# Mutating a minibinder against centromere protein S

The starting design is a three-helix minibinder of 67 residues, modelled against centromere protein S from Anthozoa. All structures and binding effects here are computed predictions, not experimental findings.

Target sequence: MASDEEQDSEYETLAYQQRIKAALHYTVGRICEQIEIENGMQYSRQFIAALTETTYRQCESFAVDLELFAKHAKRTTINRDDVQLLARKSPALAKHIKSLSDEIAATNEAEKANKKTKRAKTKTKEQEENESNNETA

Starting design: QSVVEEAEETIEEIVEVLESGGDGSKEKLEKLAEKLWRIAERMDDDSSRIKALLLLFAIFLAILASQ

Predicted structure:
């Protein structure tokens, strides 16, 4: 009986996972096509499809690895250390991860600075209102 | 708006950019990869596999954008 709501939720979760996997698979395919262009080689469509599928299967294995790394560290959530560990054997992959992480960190610092500015502005406005009220008393 | 809804909207935008291509798409994909990563970091523990997939998606988007 609770199974109907649980099955609906599980189905929606699985459908959501499949959407993500399809989009990821498409992205991997675009990467493989771009490698063909960069290498100046003409590969058959069957070869590109096979390369895409093989690379995508590795992505699924990476997802399992990330979960295992977090679990090994006795955590329930994946963090950036797990992602760095994933890329330990591939300097090229590690470089892309670092670049993305650096951009995210820069964005976070900018947002942190904006919050401090807004807080200071609000505090200053409140002090002016208090001083004005005191003078009018 | 939930984290899941934000992710779904972001994925739809990513697919649109991937399908349309053109000038400036790499810059859009890089920004979308950044956004997707931040959304994934906000996902809870019950969504471990989804979080892993979104992080990988962001990484591979950044790779594609760098090409």
């Amino acid at each position: 009986m609770a199974s109907d709501e649980e099955q609906d939720s599980e189905y929606e979760t699985l459908a959501y996972q499949q959407r993500i996997k399809a989009a990821l698979h498409y992205t991997v395919g675009r990467i493989c096509e771009q490698i063909e262009i960069e290498n100046g080689m003409q590969y058959s469509r069957q070869f590109i499809a096979a390369l895409t599928e093989t690379t995508y299967r590795q992505c699924e294995s990476f997802a399992v690895d990330l979960e295992l790394f977090a679990k090994h560290a006795k955590r329930t959530t994946i963090n950036r250390d797990d992602v760095q560990l994933l890329a330990r054997k591939s300097p090229a992959l590690a470089k892309h991860i670092k670049s993305l992480s650096d951009e995210i960190a820069a964005t976070n610092e900018a947002e942190k600075a904006n919050k401090k500015t807004k807080r200071a502005k609000t505090k200053t406005k409140e002090q002016e209102e208090n001083e004005s009220n005191n003078e009018t008393a | 708006q939930s984290v899941v809804e934000e992710a779904e909207e972001t994925i739809e935008e990513i697919v649109e950019v991937l399908e349309s291509g053109g000038d400036g798409s790499k810059e859009k994909l890089e920004k979308l990869a950044e956004k997707l990563w931040r959304i994934a970091e906000r996902m809870d523990d019950d969504s471990s596999r989804i979080k892993a997939l979104l992080l990988l998606f962001a990484i591979f988007l950044a790779i594609l954008a760098s090409q």

The binder's third helix lies along a largely hydrophobic surface that includes the target's Ile20, Leu24, Ile31, Ala63 and Leu66. Its first helix reaches the target's Tyr16 and Tyr26, while its second meets the stretch from Leu100 to Glu111. Each candidate carries one binder mutation and is compared with the parent sequence, the best design up to that point.

## The second helix

Q: Glu30 sits close to the target's Glu103. Suppose we mutate glutamate 30 to glutamine: is binding predicted to drop?

A: No, it is predicted to rise, and this candidate becomes the parent sequence. Gln30 only grazes the target's Leu100 and Glu103, so the likely benefit is relief from repulsion between negative charges. The first helix also shifts its contacts, with Ile11 now resting on the target's Ala23 and Leu24.

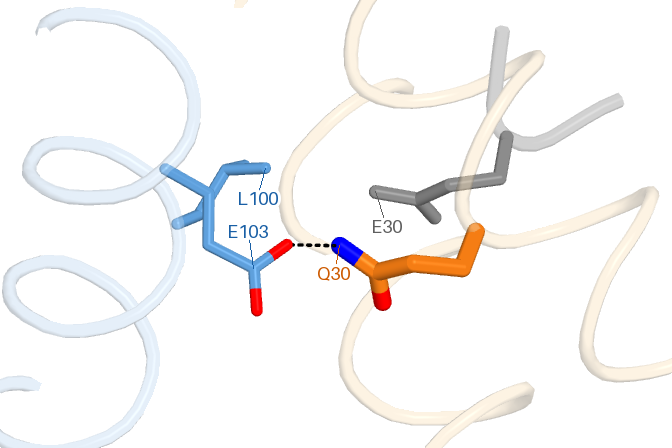
Glutamate 30 to glutamine, with the old side chain in gray, the new one in orange and the target's Leu100 and Glu103 in blue. Only one of the repeated predictions is pictured each time, with dashes for its possible hydrogen bonds; the description keeps to bonds found in a majority of the models.

## The third helix

Q: Ala52 nestles against the target's Ala63 and Leu66. Should alanine 52 to leucine be avoided?

A: Yes, predicted binding falls sharply. The model finds no convincing placement for the binder, perhaps because the helices approach too closely here to admit a leucine.

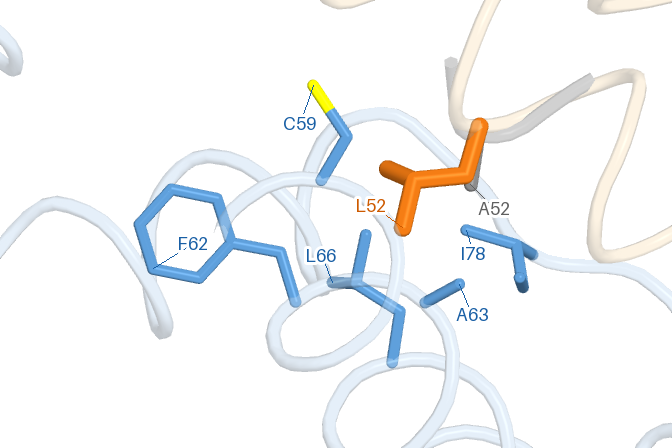
Alanine 52 to leucine, with the target's Phe62, Ala63 and Leu66.

Q: Ile50 touches the target's Gln17, Ile20 and Lys21. Does isoleucine 50 to valine give a stronger or weaker predicted binder than the parent sequence?

A: A weaker one. Val50 keeps the target's Gln17 and Ile20 but loses Lys21, suggesting that isoleucine's extra carbon fills useful space.

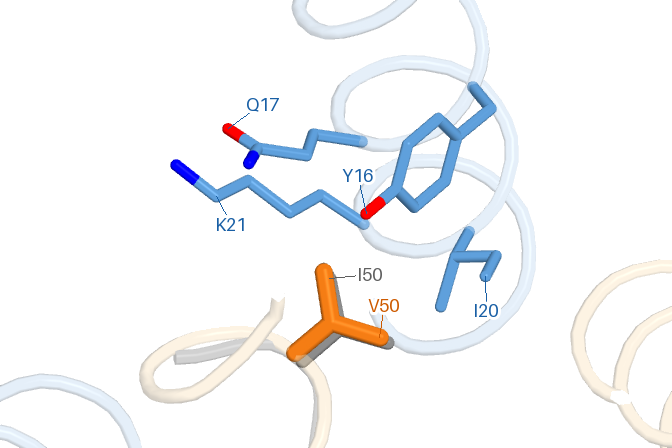
Isoleucine 50 to valine, with the target's Gln17, Ile20 and Lys21.

Q: Leu53 fits among the target's Lys21, Cys59, Glu60 and Ala63. Does leucine 53 to alanine damage predicted binding?

A: It does, badly, and no reliable bound arrangement emerges. Leucine spans two target helices here, and a lone methyl group probably leaves a cavity between them.

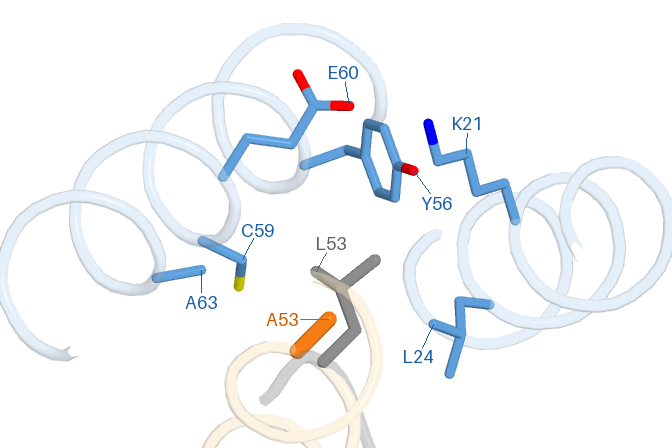
Leucine 53 to alanine, with the target's Lys21, Cys59, Glu60 and Ala63.

## Where the first and third helices meet the target

Q: Val15 rests on the target's Tyr26 and Thr27. Would valine 15 to isoleucine be expected to bind better or worse?

A: Neither; it is about the same, so the parent sequence stays. Ile15 keeps the target's Tyr26 and loses Thr27. Either branched hydrophobic side chain seems adequate beside the ring.

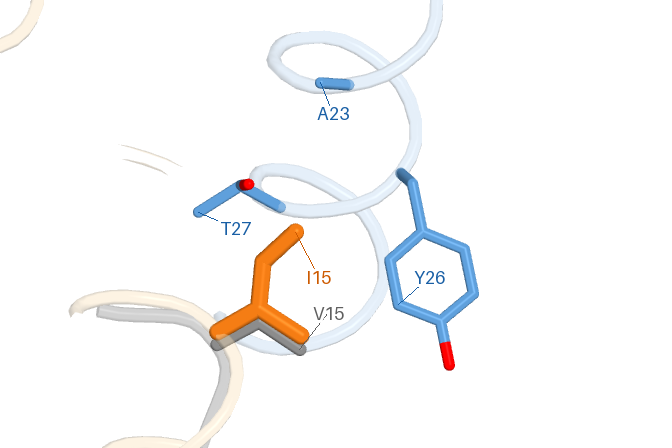
Valine 15 to isoleucine, with the target's Tyr26 and Thr27.

Q: Ala62 leans on the target's Leu100. If we introduce alanine 62 to glycine, is binding predicted to drop?

A: Yes, it drops. Gly62 loses that contact and just brushes the target's His96. Having no side chain probably costs packing, and glycine's flexibility may also loosen the helix.

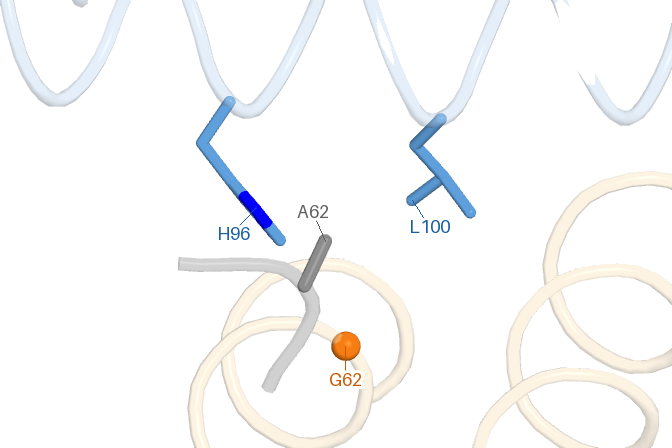
Alanine 62 to glycine, with the target's His96 and Leu100.

Q: Back at Ile50, which lies against the target's Gln17, Ile20 and Lys21, is isoleucine 50 to methionine one to avoid?

A: Yes, the predicted loss is large. Met50 keeps the target's Ile20 but trades Gln17 and Lys21 for Thr13 and Tyr16, and the binder's Ile11 leaves its partners. Together with the valine result, this suggests a site sensitive to both length and shape.

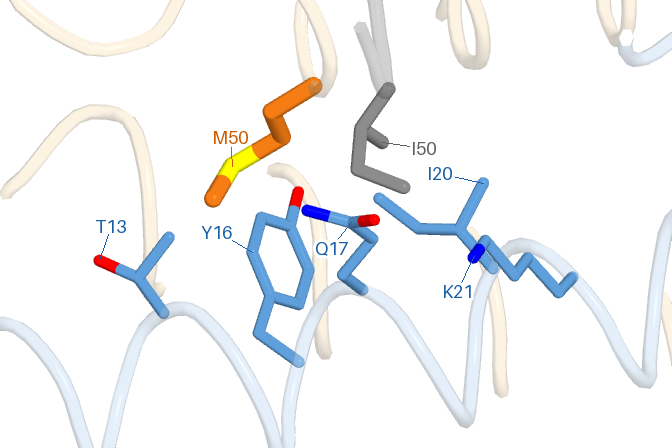
Isoleucine 50 to methionine, with the target's Thr13, Tyr16, Gln17, Ile20 and Lys21.

Q: Leu53 contacts the target's Lys21, Cys59, Glu60 and Ala63. Which better describes the leucine 53 to isoleucine candidate, stronger or weaker?

A: Much weaker, by prediction. Ile53 gives up those partners and touches the target's Ile20 instead. The two side chains are the same size, but isoleucine branches nearer the backbone and, like alanine, probably cannot fill the space leucine reaches.

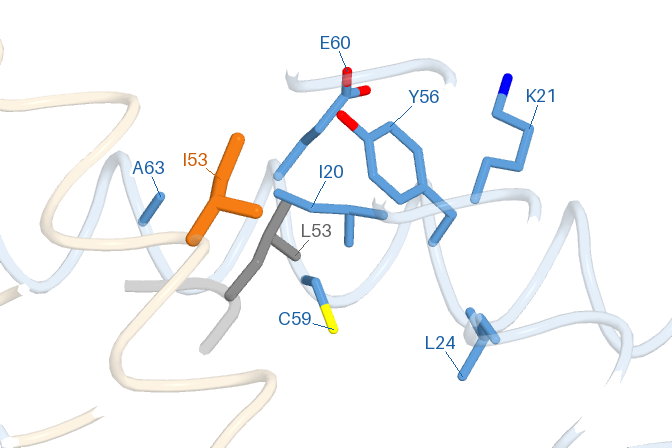
Leucine 53 to isoleucine, with the target's Ile20, Lys21, Cys59, Glu60 and Ala63.

Q: Val4 sits against the target's Tyr16. Does valine 4 to lysine harm modelled binding?

A: It does. Lys4 still lies on that tyrosine and adds a backbone hydrogen bond to it, but the binder's Ile11 loses the target's Ala23 and Leu24. The new bond may not repay the disturbed packing farther along the helix.

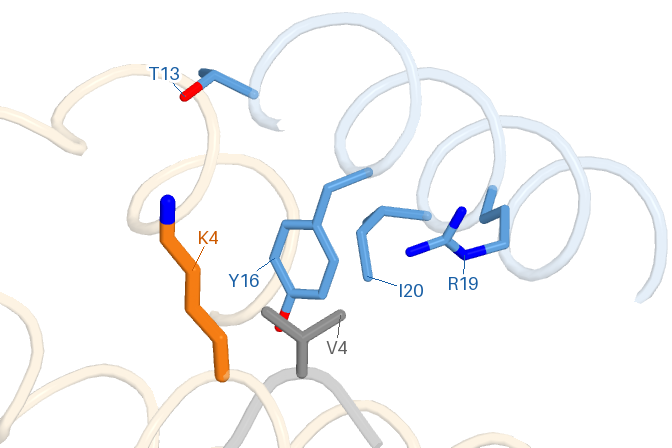
Valine 4 to lysine, with the target's Tyr16 and Arg19.

## Around the interface, helix by helix

Q: Glu34 touches the target's Ile104 and the similarly charged Glu103. Would glutamate 34 to glycine bind better or worse in the model?

A: Neither; it comes out about level and is not kept. Gly34 makes only faint contact with the target's Leu100 and Ile104. Any relief from repulsion may be offset by lost packing and a floppier helix.

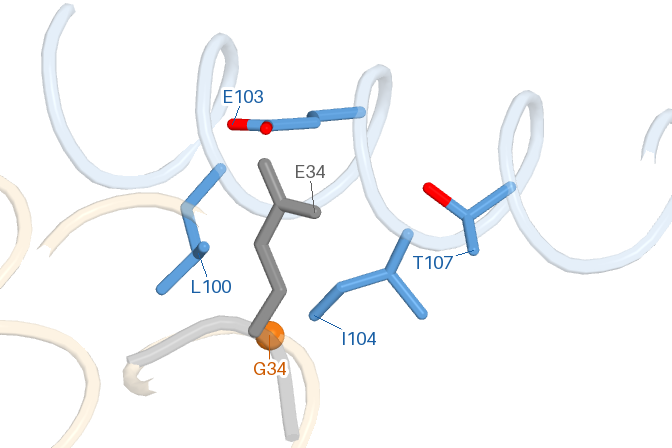
Glutamate 34 to glycine, with the target's Leu100, Glu103 and Ile104.

Q: Phe57 covers the target's Leu24, Thr27, Val28 and Cys59. Assume we mutate phenylalanine 57 to valine: is binding predicted to fall?

A: No, it stays about level, and the parent sequence is retained. Val57 holds only the target's Leu24, but the binder's Phe60 picks up Cys59, which may compensate for the missing ring.

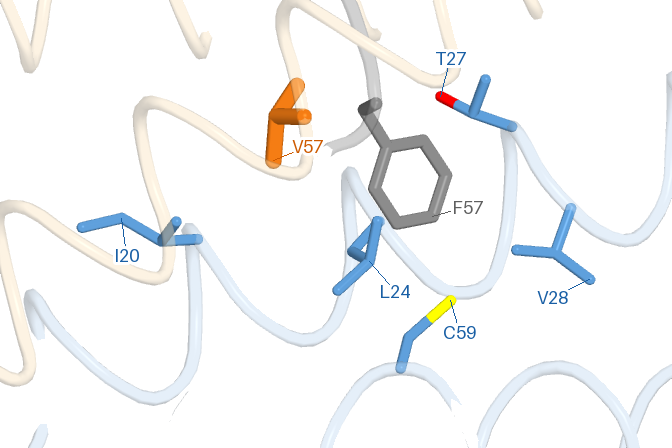
Phenylalanine 57 to valine, with the target's Leu24, Thr27, Val28 and Cys59.

Q: Gln1, at the binder's tip, has no lasting contact with the target. Should glutamine 1 to tyrosine be avoided?

A: Yes, predicted binding is far worse. Tyr1 finds no steady partner either. Some distant contacts disappear, including the hydrogen bond from the binder's Arg38 to the target's Asn108, but they do not explain a drop this large.

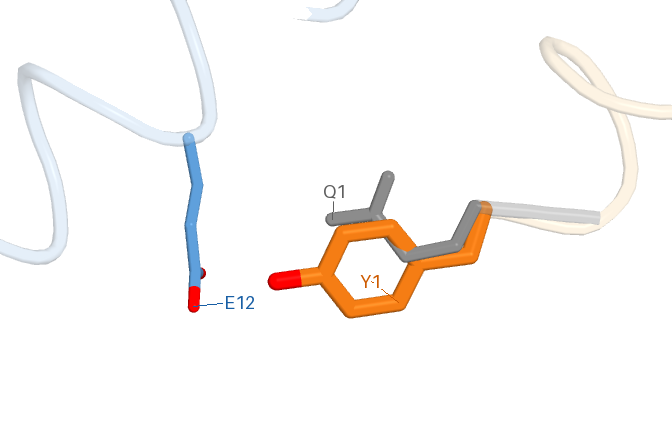
Glutamine 1 to tyrosine, with the target's Glu12.

Q: Ile11 rests on the target's Ala23 and Leu24. Does isoleucine 11 to alanine make a stronger or weaker predicted binder?

A: A far weaker one. Ala11 scarcely reaches the target's Ala23 and loses Leu24. The first helix probably needs a substantial hydrophobic side chain here to seat it on this patch.

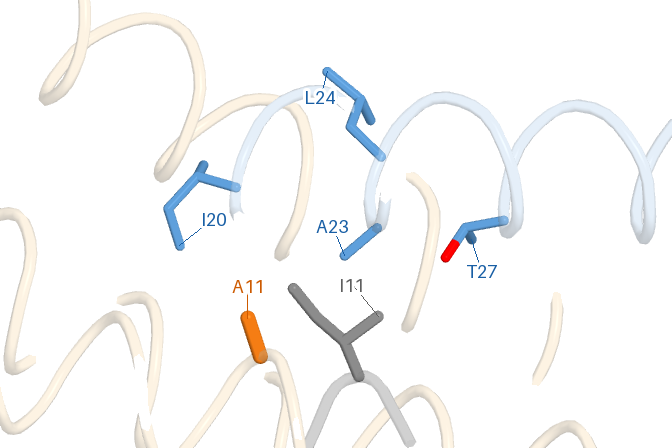
Isoleucine 11 to alanine, with the target's Ala23 and Leu24.

Q: Returning to Phe57, which lies across the target's Leu24, Thr27, Val28 and Cys59, does phenylalanine 57 to tryptophan damage predicted binding?

A: It does, severely. Trp57 touches the target's Ala23, Leu24 and Thr27, hydrogen bonding to the last, but loses Val28 and Cys59. Since valine loses those too and is tolerated, the likelier problem is the bulk of the double ring.

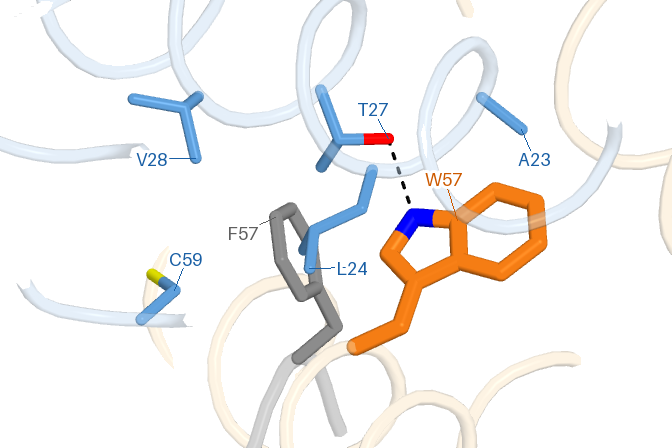
Phenylalanine 57 to tryptophan, with the target's Ala23, Leu24, Thr27, Val28 and Cys59.

Q: Arg38 lies on the target's Ile104 and Thr107, hydrogen bonds to Asn108 and forms a salt bridge with Glu111. Would arginine 38 to lysine be predicted to bind better or worse?

A: Neither; it is about the same and is not carried forward. Lys38 preserves the salt bridge and the contact with the target's Ile104, suggesting that a long, positive side chain suffices without the bond to Asn108.

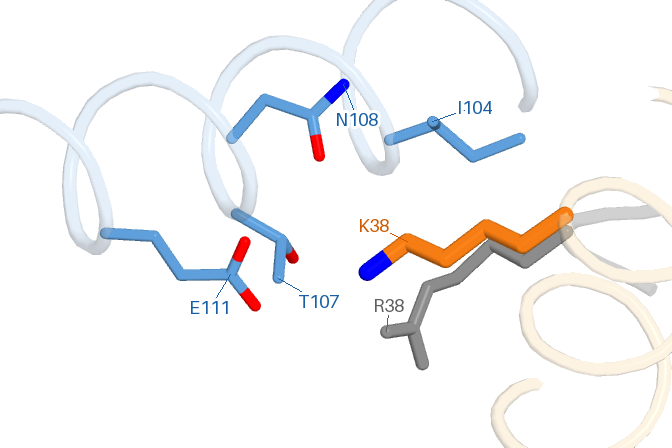
Arginine 38 to lysine, with the target's Ile104, Thr107, Asn108 and Glu111.

Q: Glu8 forms a salt bridge with the target's Arg19. With glutamate 8 to alanine, is binding predicted to drop?

A: Yes. Ala8 only skims the target's Tyr16. The binder's Glu12 takes over the pairing with Arg19, but apparently not on equal terms, and Val15 loses the target's Thr27.

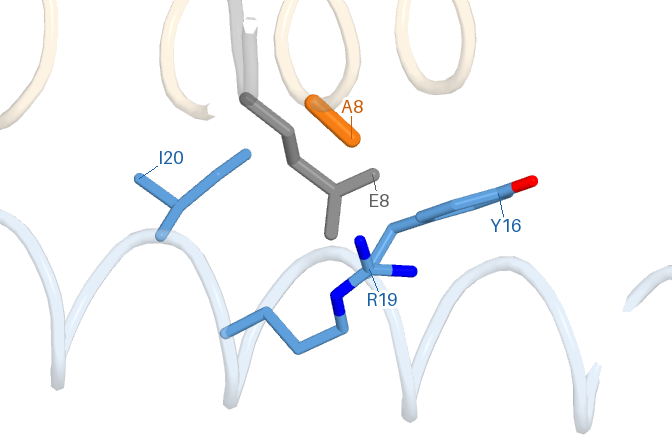
Glutamate 8 to alanine, with the target's Tyr16 and Arg19.

Q: Ala62 contacts the target's Leu100. Should alanine 62 to serine be avoided?

A: No, it improves predicted binding and becomes the parent sequence. Ser62 keeps the target's Leu100 while touching and hydrogen bonding to His96, which also gains a bond from the backbone of the binder's Ile63. Unlike glycine, serine preserves the packing, and its added polar contact probably accounts for the gain.

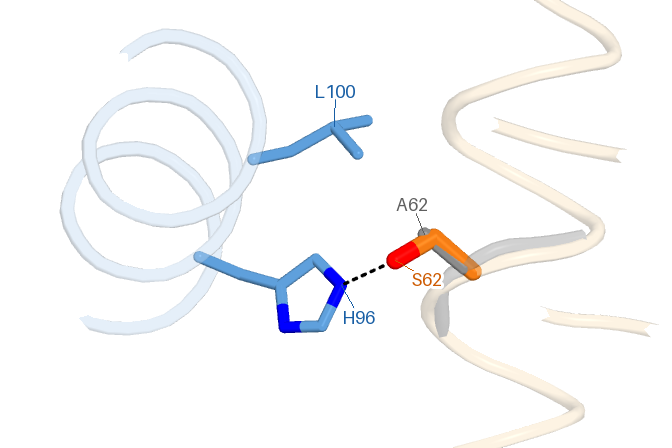
Alanine 62 to serine, with the target's His96 and Leu100.

## The complete interface

The best design combines glutamate 30 to glutamine with alanine 62 to serine. It is predicted to bind far better than the starting design, and its interface is modelled with confidence.

Final design: QSVVEEAEETIEEIVEVLESGGDGSKEKLQKLAEKLWRIAERMDDDSSRIKALLLLFAIFLSILASQ

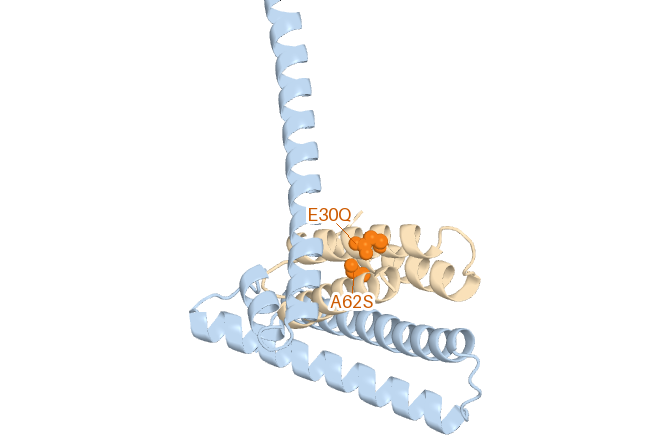
The final complex, with the target in pale blue, the binder in pale orange and the side chains that differ from the start as orange spheres.

## What this target wants

The predictions favor a closely fitted hydrophobic core on the binder's third helix: isoleucine at 50, a small alanine at 52 and leucine at 53, reaching toward the target's Cys59 and Ala63. Position 57 accepts phenylalanine or valine. On the first helix, they favor isoleucine at 11 against the target's Ala23 and Leu24, valine at 4, and either valine or isoleucine at 15.

Around that core, the preferred binder residues complement their neighbors: glutamate at 8 for the target's Arg19, arginine or lysine at 38 for Glu111, neutral glutamine at 30 near Glu103, and serine at 62 for His96.

The predictions argue against added bulk at binder positions 52 and 57, shortening or reshaping 50 and 53, alanine at 8 or 11, glycine at 62, lysine at 4 and, for unclear reasons, tyrosine at 1. On this target, a new hydrogen bond looks worthwhile when the surrounding hydrophobic fit survives.